The target is a LytR/AlgR family response regulator transcription factor from Bacteroidota.

Target sequence: QPTDFEIMTDEPSFIFVKSGVLKLKLFFADVTHVQGLKDYAIIHTTSTKIVAKGSVKSMQLLFPPPRFIRVHKSFIVAKDKIQRIEKNRIILGDHQIPIGRNYKADMEREISSL

Starting minibinder sequence: QINFKELYKEFKNEPEYIMYVFVNIPDEKKLEGAKQLAEVLPEKLLEDMRILIKAGNSLGKKEVVKVFDEEIKKIKAQQ

Backbone model:
Amino acid sequence: QPTDFEIMTDEPSFIFVKSGVLKLKLFFADVTHVQGLKDYAIIHTTSTKIVAKGSVKSMQLLFPPPRFIRVHKSFIVAKDKIQRIEKNRIILGDHQIPIGRNYKADMEREISSL
Amino acid sequence: QINFKELYKEFKNEPEYIMYVFVNIPDEKKLEGAKQLAEVLPEKLLEDMRILIKAGNSLGKKEVVKVFDEEIKKIKAQQ
């Protein structure tokens, strides 16, 4: 089978995300980070915040590597929106995102590939 | 000008949408919106809203959280 190499098609530039009865068009380039809060995930963009039902784990399927990095049990960040990485936190605009101990090694690997 | 009492009446089974609308209004309008929501939201959604706003970085969030906390306390005192 010729699939021993993977022909990379362009990934979609957007998805539709359900927020209650709405399906909201969301461009991946606009996403800064995703924040888990109980049964909800808050998808932060450069202009708005989208509230979706779901876990951070389920959001990883929508916002996977390499563009997005899970850095904490409650946070996924967009790699291209990171301003600065400190020992235990990521600076992301006016947000300070904690780095979880169990996520630090994978995060450092993803960041070093810049 | 969003009427959050009417929003809740129309979308009470869609808490994500109510939360979506609320978090995206200007910060200076959130206190009035929270007072409107506190009049109509059930305890569970009040708690979810409190957590949402406390976890964010909106200006004036302490006052908004206090509105939700005070209503939760009133509801619990009646049980």

All the structures and binding effects here are computed predictions, and none has been measured.

We begin with E16N, in the binder's second helix, and this variant ranks far lower than the starting design. The glutamate lies against the target's S19, Y40 and V51, but with asparagine the binder has no reliable placement. A shorter, neutral side chain may lack the reach or the charge this spot needs.

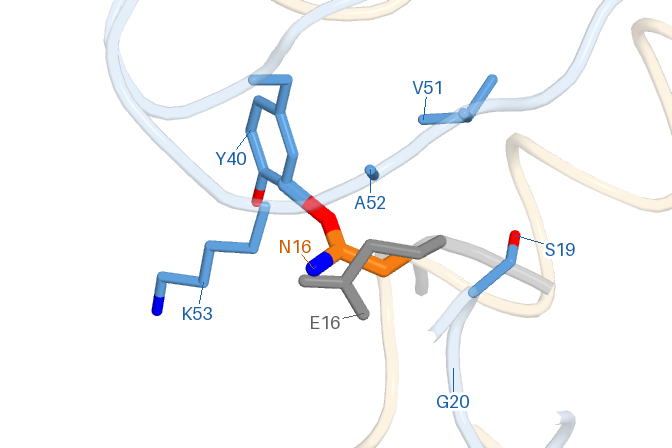
E16N beside target S19, Y40, V51 and K53, with the old side chain gray, the new one orange and target residues blue. Here and below, any dashes link polar atoms that lie close in one sampled model; the text follows the consensus of the predictions, so the two can differ.

L52R, in the fourth helix, is predicted to weaken binding greatly. The leucine rests on target I42, and with arginine the complex becomes uncertain. That hydrophobic surface probably offers a charged group nothing in return for the water it must shed.

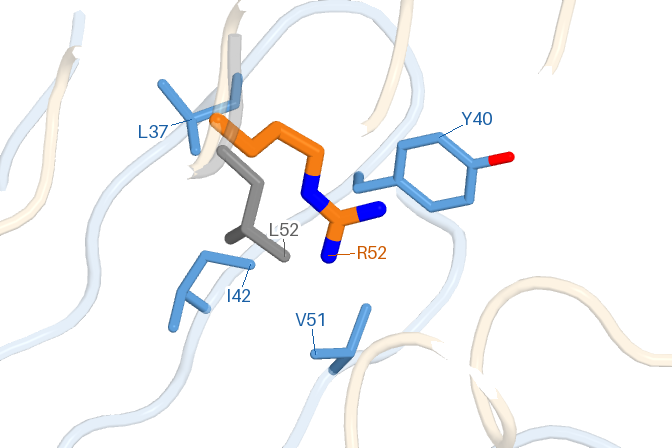
L52R, laid onto the earlier design's pose, near target L37, Y40 and I42.

Now take E16R with Y17Q: the predicted effect is strongly negative. One edit reverses the charge beside target S19, Y40 and V51, and the other removes a ring from target L22. No dependable binding arrangement emerges, and we cannot divide the blame. The starting design remains the running best.

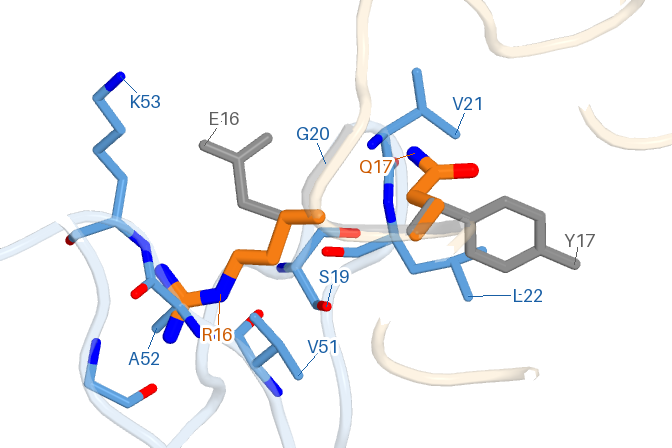
E16R and Y17Q, laid onto the earlier design's pose, near target G20, L22, V51 and K53.

The variant E6K ranks higher. This position in the first helix makes no lasting contact with the target as either glutamate or lysine, so the contacts do not explain the gain. We carry K6 forward in the new running best.

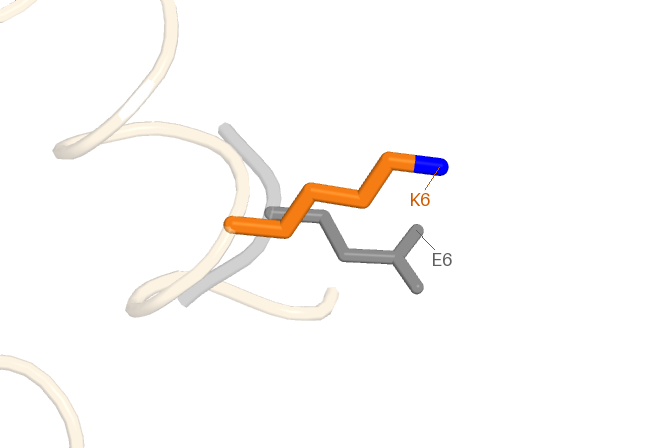
E6K, with no target residue close enough to draw.

Y17M, in the second helix, is predicted to bind more weakly. Methionine keeps the tyrosine's contacts with target V21 and L22 and adds G20, while the binder's D48 loses its hydrogen bond to target Y40. A flat ring may suit this patch better than a flexible chain does.

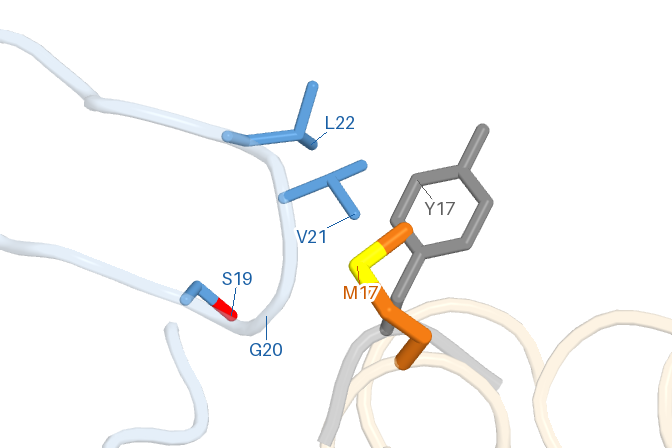
Y17M beside target G20, V21 and L22.

For N24K, further along that helix, the predicted effect is strongly negative. The asparagine hydrogen-bonds to the backbone of target K49, whereas the lysine variant cannot be placed with confidence. Lysine is plausibly too long for that bond, and it brings a positive charge near another.

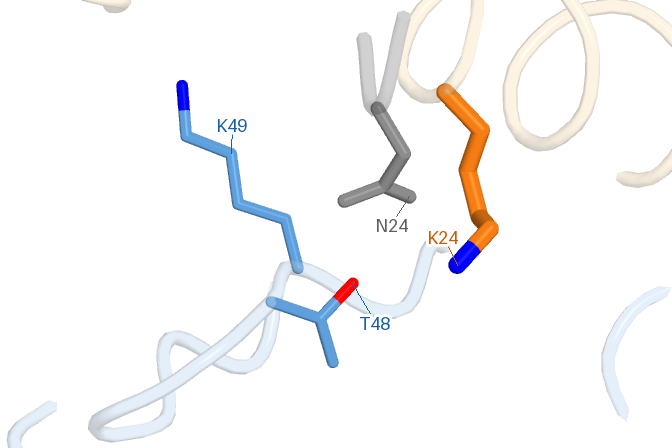
N24K near target T48 and K49.

Next door, V23T ranks lower than the running best. Threonine leans on target K49 just as valine does, but the binder loses the hydrogen bond from D48 to target Y40, and L52 replaces A55 against target L37. The two side chains have similar shapes, so the cost may come from swapping a methyl for a polar hydroxyl.

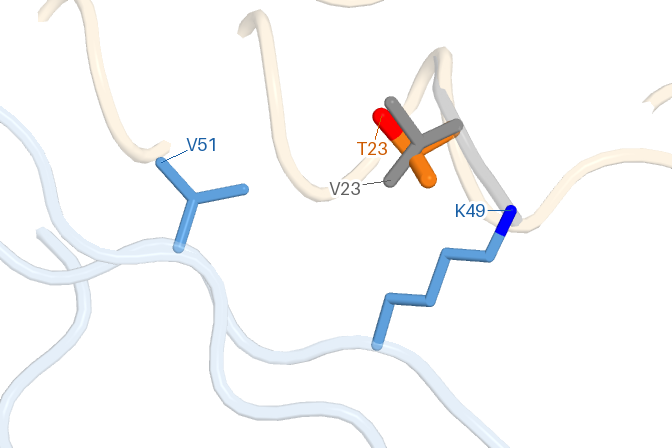
V23T beside target K49 and V51.

Y20W is predicted to weaken binding sharply. This second-helix tyrosine spans the target's L22, L24, K49 and V51. Tryptophan keeps both leucines and gains a hydrogen bond to the K49 backbone, but it gives up the packing against K49 and V51, and the binder's D48 loses its bond to target Y40. The larger ring seems to fit poorly, despite the new bond.

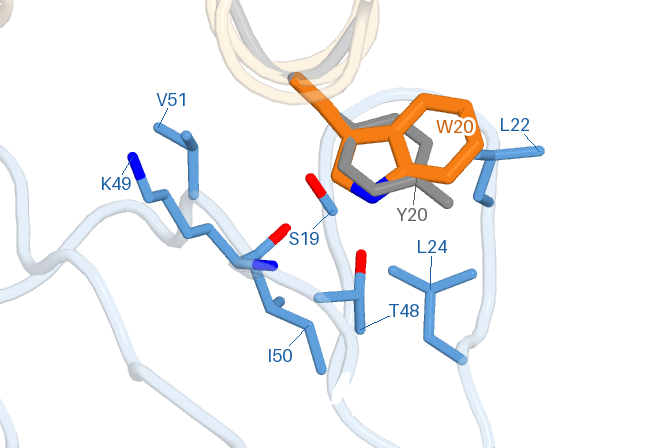
Y20W among target L22, L24, K49 and V51.

With N24E, the variant is predicted to bind more weakly. Glutamate trades the hydrogen bond to the target's K49 backbone for one to T48. Elsewhere, binder P15 meets target Y40 and binder K44 forms a salt bridge with target D39, while the binder's D48 hydrogen bond and A55 packing disappear. The new contacts apparently do not repay the old.

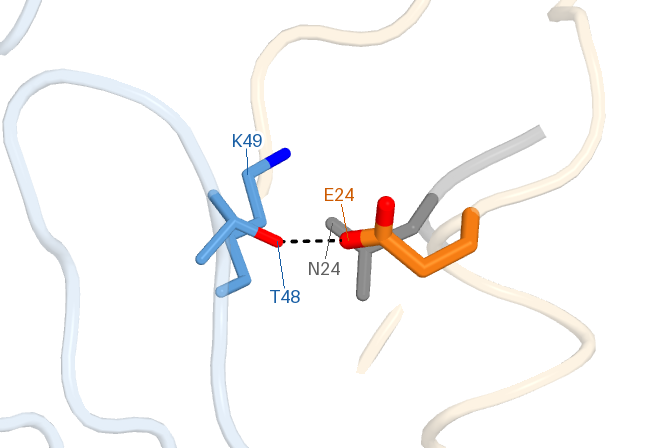
N24E near target T48 and K49.

Pairing E14I with N57T, both in binder loops, has a negative predicted effect. Isoleucine covers target G20 and V21 as the glutamate does. Asparagine grazes target K49, D94 and H95, and threonine only H95. Binder D48 again loses its hydrogen bond to target Y40, but we cannot tell which edit is responsible.

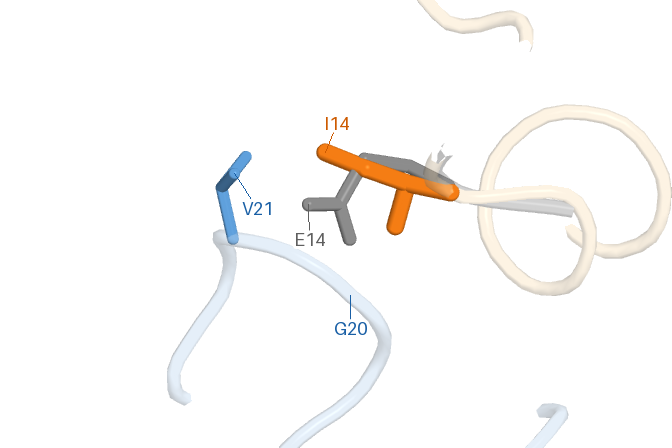
E14I beside target G20 and V21.

N24F ranks far lower. A phenyl ring cannot make asparagine's hydrogen bond to the target's K49 backbone, and the binder's position becomes uncertain. Positive, negative and aromatic replacements all fare worse here, which suggests that the short amide itself is what fits.

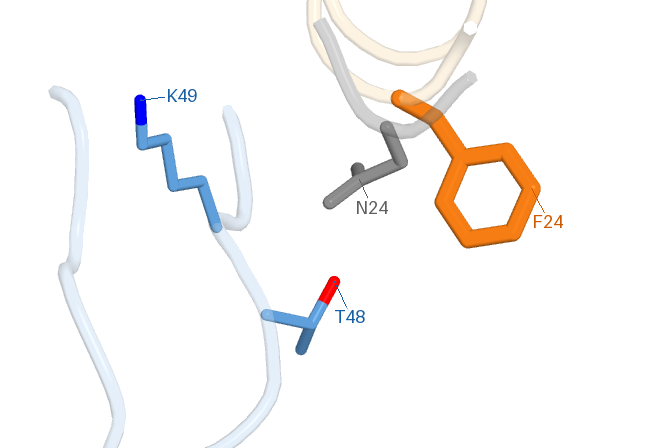
N24F near target T48 and K49.

K44L, in the fourth helix, is predicted to weaken binding. The lysine sits close to the like charge of target K38, and leucine only brushes that residue. Yet the binder also loses the D48 hydrogen bond to target Y40 and the A55 contact with target L37. Removing an apparent repulsion need not help when neighboring contacts shift too.

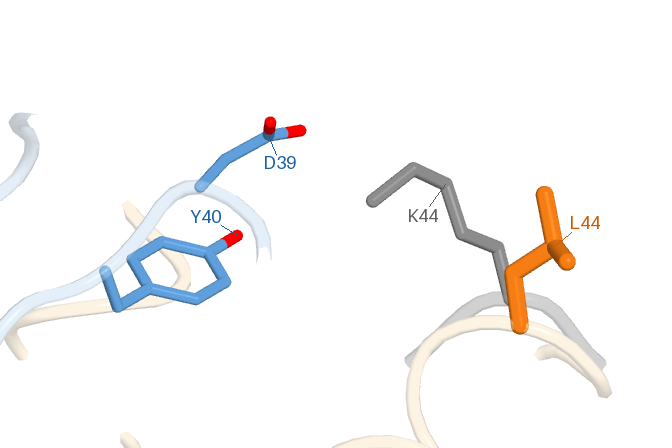
K44L near target D39 and Y40.

Y17F together with I51V ranks about level with the running best. Phenylalanine keeps the contacts with target V21 and L22, suggesting that the tyrosine's hydroxyl is dispensable. Valine, in the fourth helix, holds target L37 but lets go of K38, and binder L52 joins it on L37. The hydrogen bond from binder D48 to target Y40 goes here too, so its loss does not always mean a lower rank. Neither edit is kept.

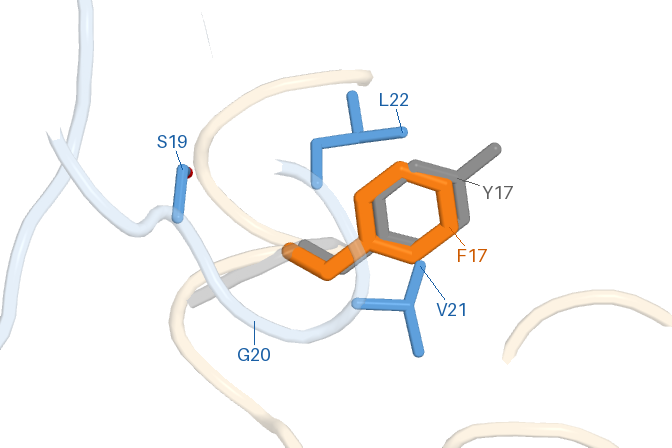
Y17F beside target V21 and L22.

Combine E16K with N57R, and the predicted effect is strongly negative. In the running best, E16 touches target K53 as well as S19, Y40 and V51, while N57 skims target K49, D94 and H95. The variant has no trustworthy placement. Both edits put positive charge near a target lysine, so either could contribute.

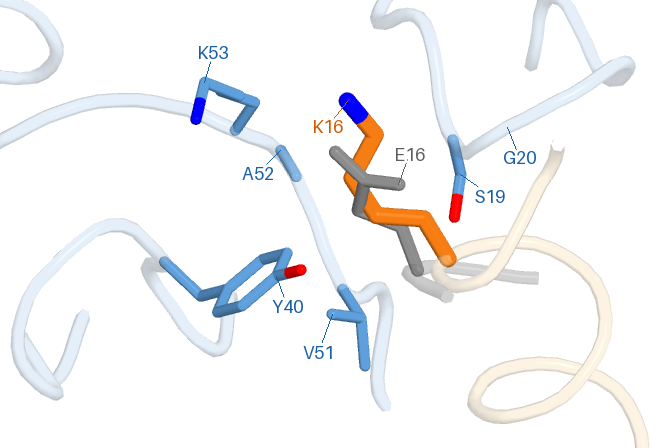
E16K near target S19, Y40, V51 and K53.

P15N with A55T is predicted to bind much more weakly. The proline, at the start of the second helix, has only a glancing contact with target Y40, and the alanine sits against target L37. With both replaced, the complex is poorly defined. Losing proline's rigidity or crowding L37 could each account for that.

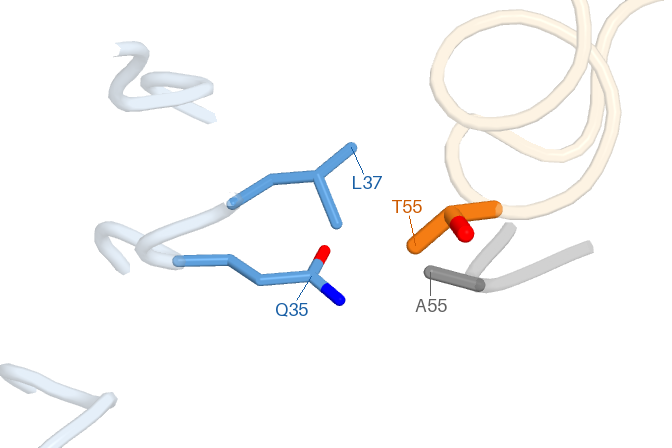
A55T near target Q35 and L37.

I51E with D69E is predicted to strengthen binding. Isoleucine packs against target L37 and K38, whereas glutamate only grazes L37, and binder L52 now reaches that leucine. Position 69, in the fifth helix, stays clear of the target before and after. A negative charge near target K38 might help, although no new salt bridge appears and neither edit is tested alone. Both join K6 in the running best.

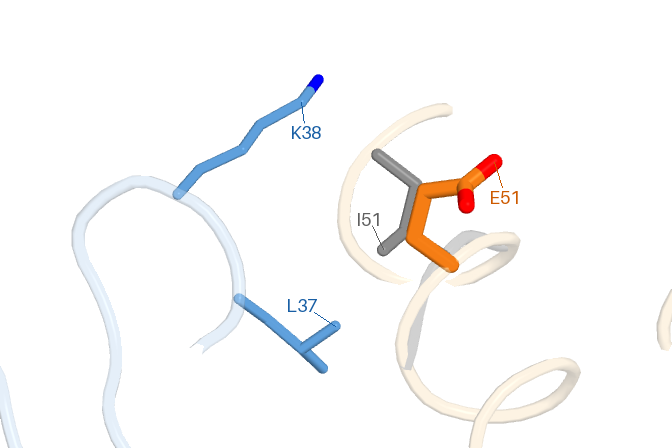
I51E beside target L37 and K38.

N3D, in the loop at the binder's N-terminus, ranks higher. Neither asparagine nor aspartate holds a contact with the target, but the binder's D48 and E51 now both pack against target K38. Any benefit is presumably indirect, and the contacts do not show how it arises. D3 joins the running best.

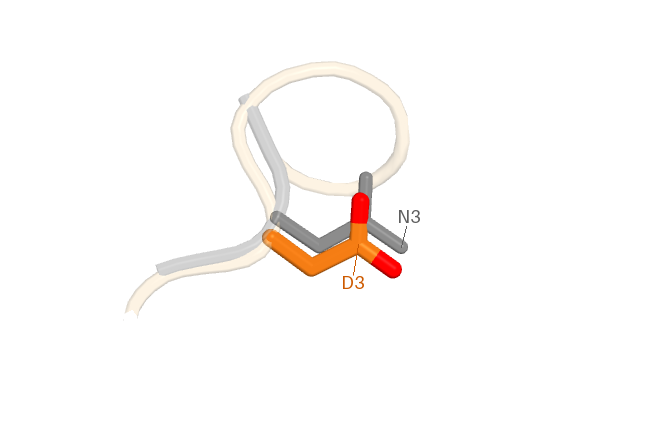
N3D, with no target residue near enough to be shown.

E16L with Y17F ranks far lower. By now E16 contacts target S19, G20, Y40, V51 and K53 and hydrogen-bonds to the G20 backbone. Leucine loses that bond along with V51 and K53, and phenylalanine keeps target L22 but not V21. Binder E14 slips off target G20, and binder Y20 off I50 and V51, although binder A55 gains packing on target L37 and a backbone hydrogen bond to Q35. Since Y17F is tolerated alongside I51V, E16L is the likelier cause.

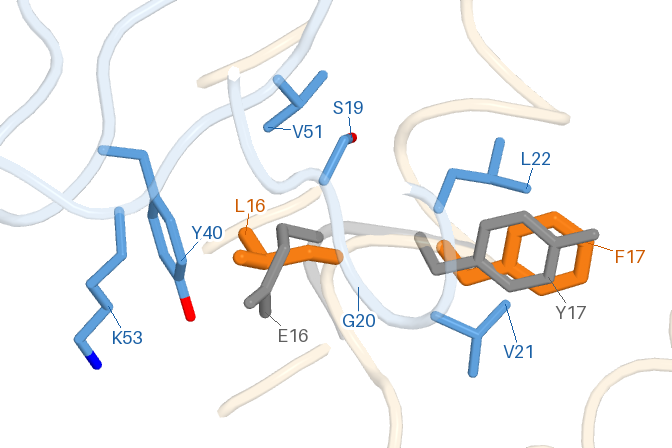
E16L and Y17F near target G20, V21, L22, V51 and K53.

The best design overall carries N3D, E6K, I51E and D69E. It ranks far higher than the start, and its interface is predicted with confidence.

Final sequence: QIDFKKLYKEFKNEPEYIMYVFVNIPDEKKLEGAKQLAEVLPEKLLEDMRELIKAGNSLGKKEVVKVFEEEIKKIKAQQ

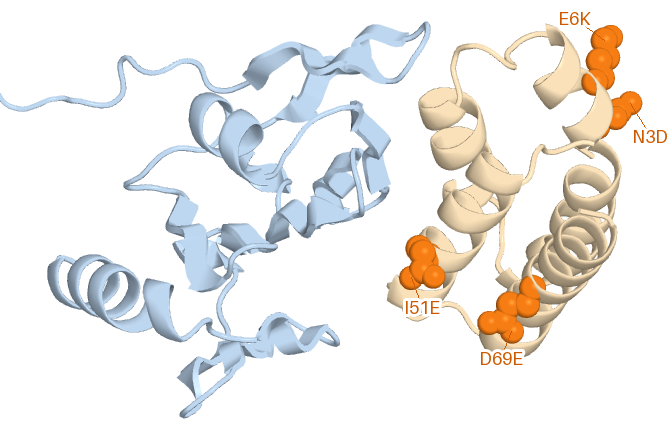
The whole final complex, with the target pale blue, the binder pale orange and the side chains that differ from the start as orange spheres.

So what does this target want from a binder? The predictions favor a second helix that keeps glutamate at 16, reaching the target's G20 backbone and K53, and asparagine at 24, bonded to its K49 backbone. Between them, they favor a ring at 17 over target V21 and L22, tyrosine at 20 across target L22, L24 and V51, and valine at 23. Binder F11, E14 and M19 extend this face, though none is tested alone.

On the fourth helix, the predictions favor a hydrophobic L52 against target L37 and I42, and lysine over leucine at 44. They also support acidic side chains near target K38: binder D48, never edited, forms a salt bridge with it and a hydrogen bond to Y40, and binder E51 lies alongside. In the final model, the binder's N57 adds a hydrogen bond to target D94.

The predictions argue against replacing the binder's E16 or N24, enlarging Y20 to tryptophan, or putting polar or charged groups at 23 or 52. Three of the four retained edits have no lasting target contact, so what they favor is preserving this core while exploring charge around and away from it.